# Substitutions in a minibinder against a LytTr domain protein

The target was a LytTr DNA-binding domain-containing protein from Sphingobacteriaceae.

Target sequence: MKIRKDMNALIIAQEISESRNQETMRGTENHIFIRDTNVIRRLKLDDILFAEAMGDYVKLHTQEKLYAIHTKLKTVEERLPSCSFLRIHRSYIVALNKIDTFQGGSLQIGSRFLPVSDTYKKILNVRMNIL

Starting binder sequence: MTVKEKLEYIIEKLEEKFKELAGNDEAYKFSVEAENHDTGAEIRIYISKEGVEASAVVESSDFDYLLKESLLKTKKAFNYVKRKYEERLAKQ

Every structure and outcome here was predicted by computer, and none was measured in a laboratory.

Candidate 1. S55Y/E69S was computed to be strongly unfavorable relative to the starting design. Binder Ser55, in strand 3, had paired its backbone with target Ser111 and Phe113 and hydrogen-bonded to Arg112, while binder Glu69, in helix 2, had only grazed target Gly104. The candidate could not be placed reliably on the target, and neither substitution could be blamed individually.

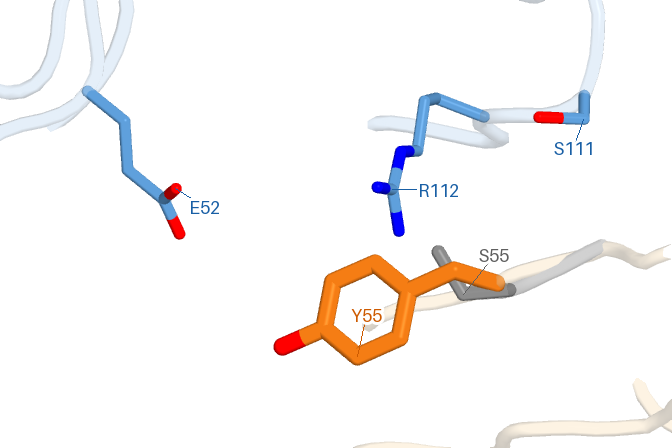
S55Y is overlaid on the earlier pose near target Glu52, Ser111 and Arg112, with the old side chain gray, the new one orange and target residues blue. Throughout, dashed lines are the polar contacts of just the one model drawn; a bond that most other predictions lack is treated as absent in the text.

Candidate 2. K76Q was computed to be favorable and was carried forward. In binder helix 2, Lys76 had rested against target Phe113; glutamine kept that contact and added a hydrogen bond to target Gln103. Binder Glu69 gained hydrogen bonds to target Gly105 and Ser106, and binder Lys73 to the Gln103 backbone. This polar network probably outweighed the lost contact between binder Tyr80 and target Phe113.

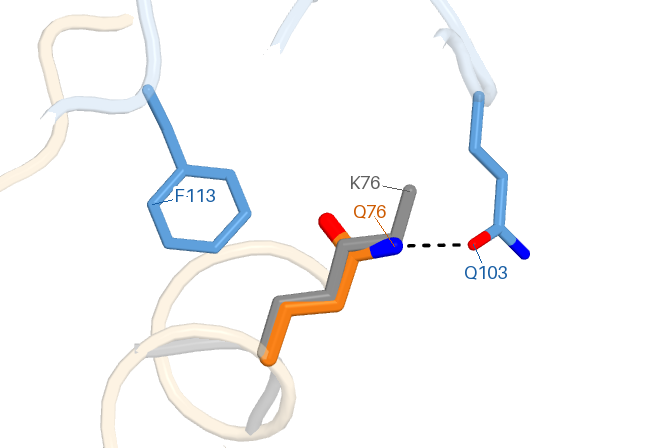
K76Q is shown with target Gln103 and Phe113, the old binder overlaid on the new pose.

Candidate 3. Against the best design so far, S55E was computed to be neutral and was not kept. Glutamate preserved the backbone pairing and replaced serine's hydrogen bond to target Arg112 with packing and a salt bridge. However, the binder shifted and its Ala54 lost contact with target Ser111, which may have offset the new charge pair.

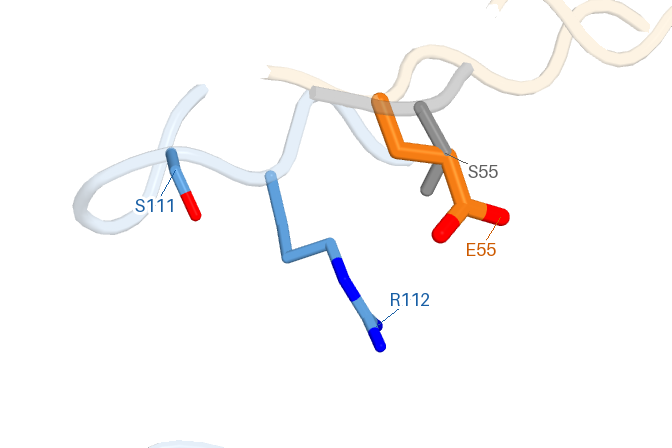
S55E is shown beside target Ser111 and Arg112.

Candidate 4. The pair K4S/F30Y was computed to be neutral and was set aside. Binder Lys4, in helix 1, had touched target Met1, and binder Phe30, in strand 1, had made backbone hydrogen bonding and packing contacts with target Met7. The binder moved and neither replacement held a stable contact, suggesting that these interactions contributed little.

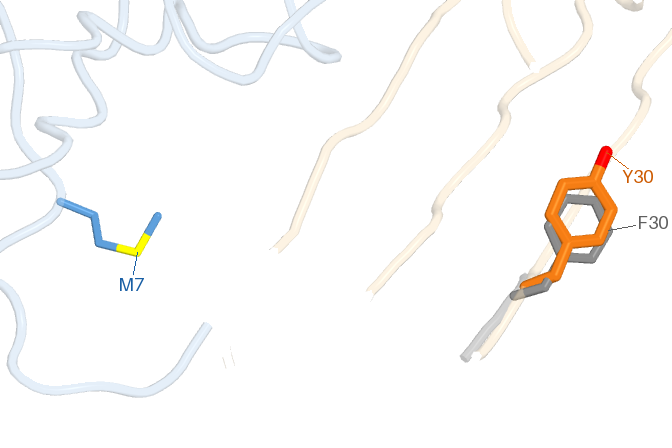
F30Y appears with target Met7.

Candidate 5. G40S/K73Q was computed to be favorable, and both substitutions joined K76Q. Binder loop position 40 had no lasting target contact before or after. In helix 2, Gln73 kept lysine's hydrogen bond to the target Gln103 backbone and its contact with Ser106, but left Phe113. As the binder resettled, its Tyr80 regained target Phe113, and its Glu69 added packing against target Gly105 and a bond to the Ser106 backbone. The benefit may have been indirect, and neither substitution was tested alone.

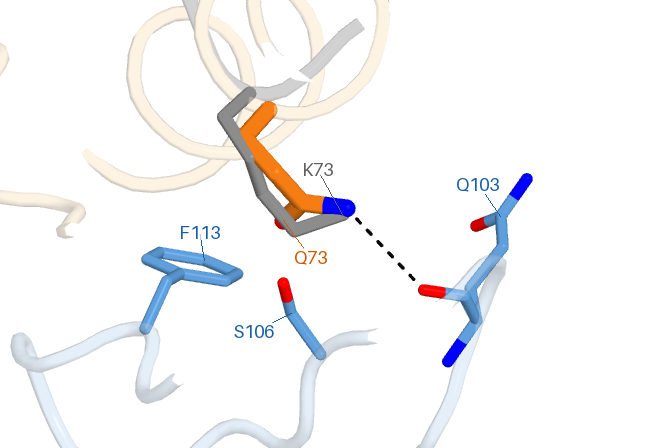
K73Q is shown among target Gln103, Ser106 and Phe113.

Candidate 6. Together, L72F/Q76R were computed to be neutral, so the pair was not adopted. In binder helix 2, Phe72 kept leucine's contact with target Gln103 and also reached Gly104. Binder Arg76 traded glutamine's hydrogen bond to target Gln103 for bonds to Thr101 and the backbones of Gln103 and Ser106. The binder shifted and picked up contacts with target Met1 and Ile3, but its Glu69 lost the two contacts gained in candidate 5. Gains and losses may have canceled.

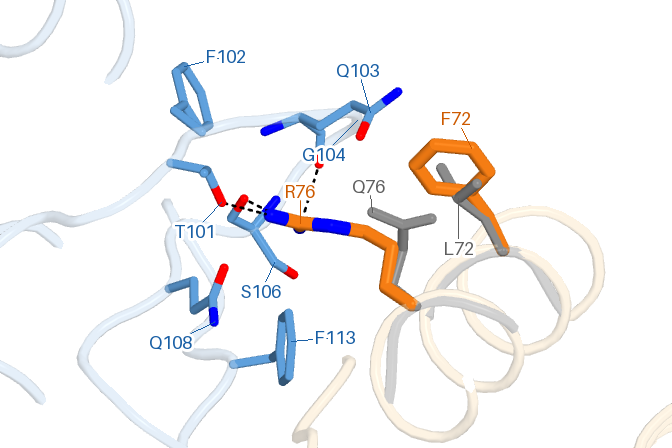
L72F/Q76R is shown with target Thr101, Gln103, Gly104, Ser106 and Phe113, the old binder overlaid on the new pose.

Candidate 7. A56F was computed to be strongly unfavorable. Binder Ala56, in strand 3, had sat against target Phe113, and with phenylalanine no dependable complex was predicted. A large ring probably could not fit where a methyl group had sufficed.

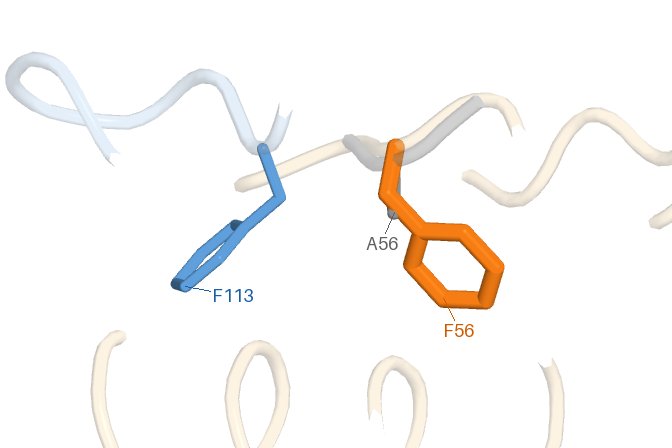
A56F is overlaid on the earlier pose beside target Phe113.

Candidate 8. The charge reversal E69R was computed to be highly unfavorable. Binder Glu69 had hydrogen-bonded to the backbones of target Gly105 and Ser106 and to the Ser106 side chain, whereas arginine engaged only Gly104. The binder moved, and despite new contacts elsewhere, its Leu72 and Gln73 lost hold of target Gln103. A carboxylate accepts hydrogen bonds from backbone amides and hydroxyls, a role that arginine, a donor, presumably could not fill.

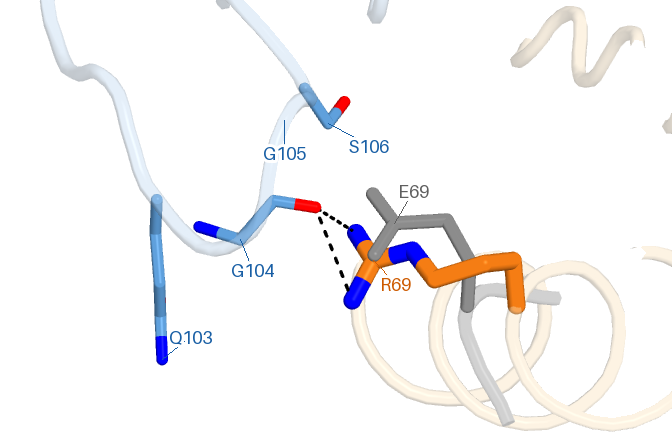
E69R appears with target Gln103, Gly104, Gly105 and Ser106.

Candidate 9. Y65V/L72T, both in binder helix 2, was computed to be unfavorable. Valine lost tyrosine's faint contacts with target Gly105 and Lys121, while threonine still lay against target Gln103 as leucine had. Binder Glu69 came to touch target Gly104 and lost its bonds to the Gly105 and Ser106 backbones, a plausible cost that could not be assigned to either substitution.

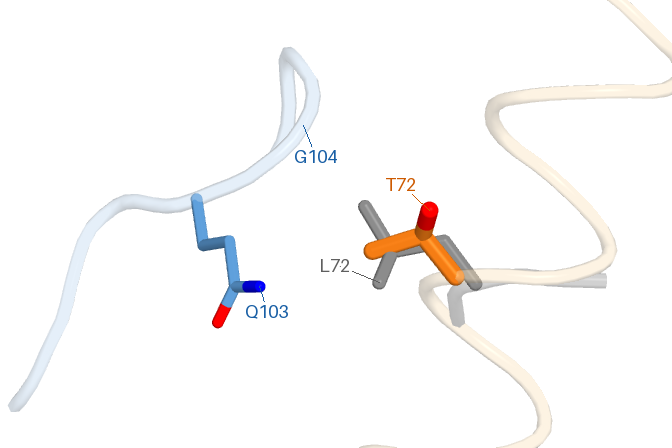
L72T is shown near target Gln103 and Gly104.

Candidate 10. The effect of Q73F/Q76L was computed to be unfavorable. Both hydrophobic replacements touched target Phe113, but the glutamines' hydrogen bonds to target Gln103 disappeared. In the shifted complex, binder Glu69 also lost its bonds to target Ser106, although the binder Val57 backbone gained one. Nonpolar packing apparently did not make up for the polar network.

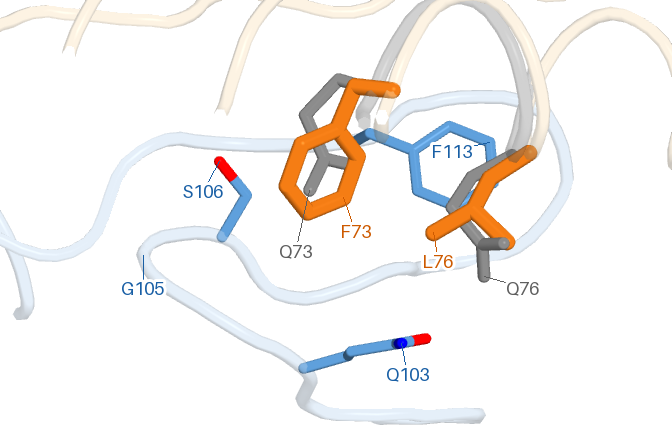
Q73F/Q76L is shown with target Gln103, Gly105, Ser106 and Phe113.

Candidate 11. S55E, now tried with G40S/K73Q present, was again computed to be neutral and was left out. The backbone pairing held, and salt bridges formed from binder Glu55 to target Arg112 and from binder Arg44 to target Glu52, while binder Ala54 lost target Ser111. Salt bridges often yield little because charged groups must shed water to pair, which may have applied here.

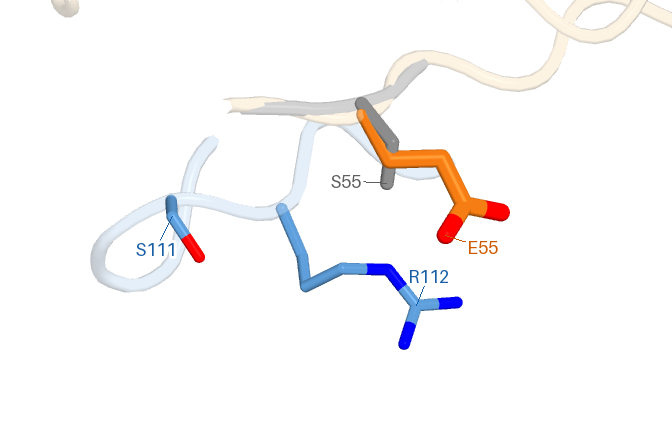
S55E appears next to target Ser111 and Arg112.

Candidate 12. Restoring the original lysine with Q76K was computed to be unfavorable. Lysine lay against target Gln103 and Phe113 but lacked glutamine's hydrogen bond. Binder Glu69 and Gln73 also lost bonds to the backbones of target Ser106 and Gln103, respectively. As in candidate 2, hydrogen bonding at position 76 seemed to support its neighbors.

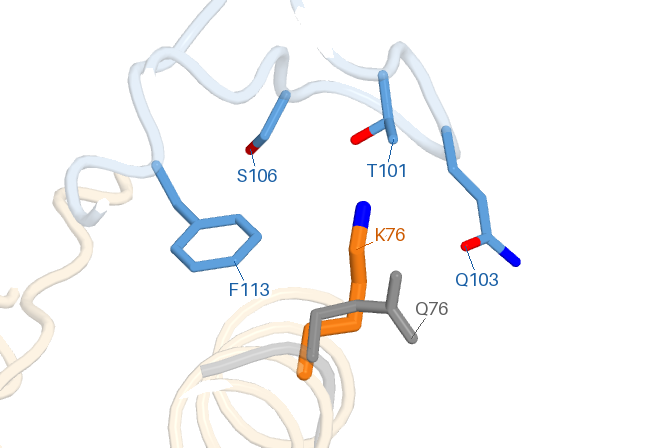
Q76K is shown among target Thr101, Gln103, Ser106 and Phe113.

Candidate 13. S55A was computed to be neutral, and serine stayed. Alanine made the same backbone hydrogen bonds to target Ser111 and Phe113. With serine, glutamate and alanine performing alike, this binder position appeared to work mainly through its backbone, although candidate 1 left its tolerance of a bulky ring in doubt.

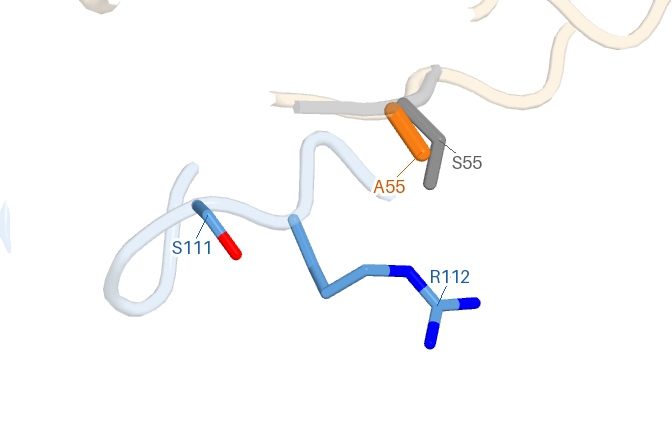
S55A is shown beside target Ser111 and Arg112.

Candidate 14. On its own, Q76R was computed to be favorable and entered the best design so far. Where glutamine had hydrogen-bonded only to target Gln103, arginine bonded to Thr101 and the backbones of Gln103 and Ser106 while lying against Gln103 and Phe113. Since lysine had fared worse, the likely advantage was the guanidinium group's several donors rather than charge alone. Binder Glu69 kept its contacts this time, suggesting that L72F had masked the benefit in candidate 6.

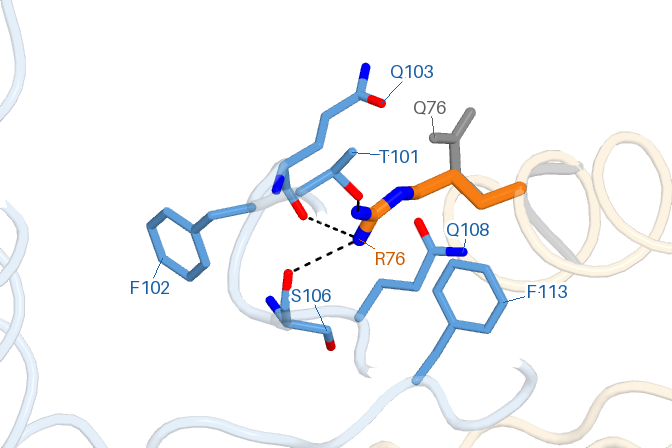
Q76R is shown with target Thr101, Gln103, Ser106 and Phe113, the old binder overlaid on the new pose.

Candidate 15. E69Q was computed to be unfavorable. Although similar in size, glutamine lost all of glutamate's hydrogen bonds to target Gly105 and Ser106 and simply rested against Gly104. The binder also shifted, bringing its Arg44 near the like-charged target Arg112. Taken with E69R, this pointed to a need for the carboxylate itself.

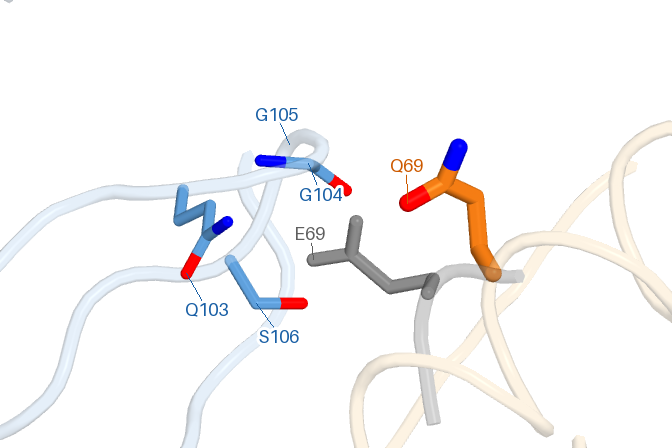
E69Q appears with target Gln103, Gly104, Gly105 and Ser106.

Candidate 16. E35R/E53M was computed to be neutral and was not retained. Binder position 35, in strand 1, had no persistent target contact with either side chain, and position 53, in strand 3, only brushed target Ser111 before and after. Both were probably too peripheral to matter.

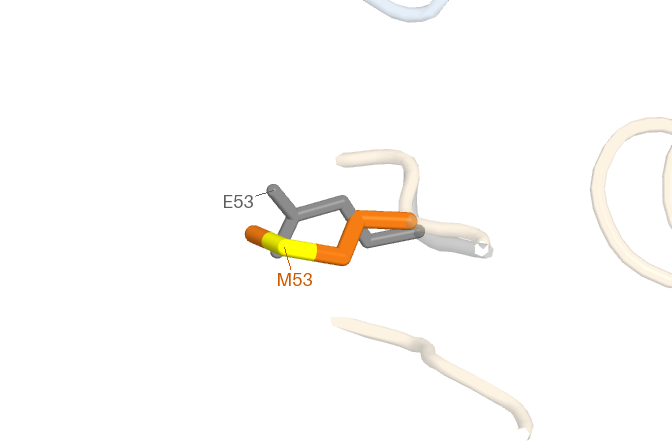
E53M is shown with no target residue close enough to draw.

The best design overall was candidate 14, carrying G40S/K73Q/K76R relative to the start. It was computed to be far more favorable than the starting design, and its interface was predicted with confidence.

Final binder sequence: MTVKEKLEYIIEKLEEKFKELAGNDEAYKFSVEAENHDTSAEIRIYISKEGVEASAVVESSDFDYLLKESLLQTKRAFNYVKRKYEERLAKQ

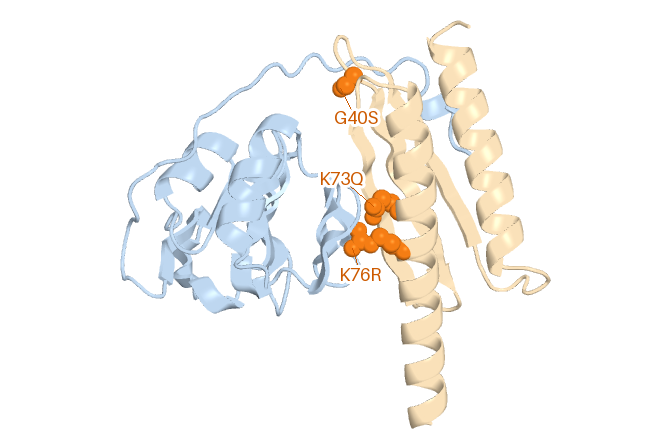
The whole final complex is shown with the target pale blue, the binder pale orange and the side chains that differ from the start as orange spheres.

The predictions favored a binder that held this target with a strand and a helix. In binder strand 3, positions 55 and 57 paired with the target backbone at Ser111 and Phe113. Position 55 accepted serine, alanine or glutamate, whereas position 56 favored small alanine over phenylalanine. Binder Glu59 met target His89 and Arg90, and binder Ala77 and Tyr80 lay against target Phe113, though these three were never varied.

In binder helix 2, the predictions favored hydrogen-bonding side chains facing target Thr101 through Ser106: glutamate at 69, arginine ahead of glutamine and then lysine at 76, and, less certainly, glutamine at 73, with leucine kept at 72. They disfavored a bulky ring at 56, loss of the carboxylate at 69, hydrophobic residues at 73 and 76 together, and shrinking 65 and 72 together.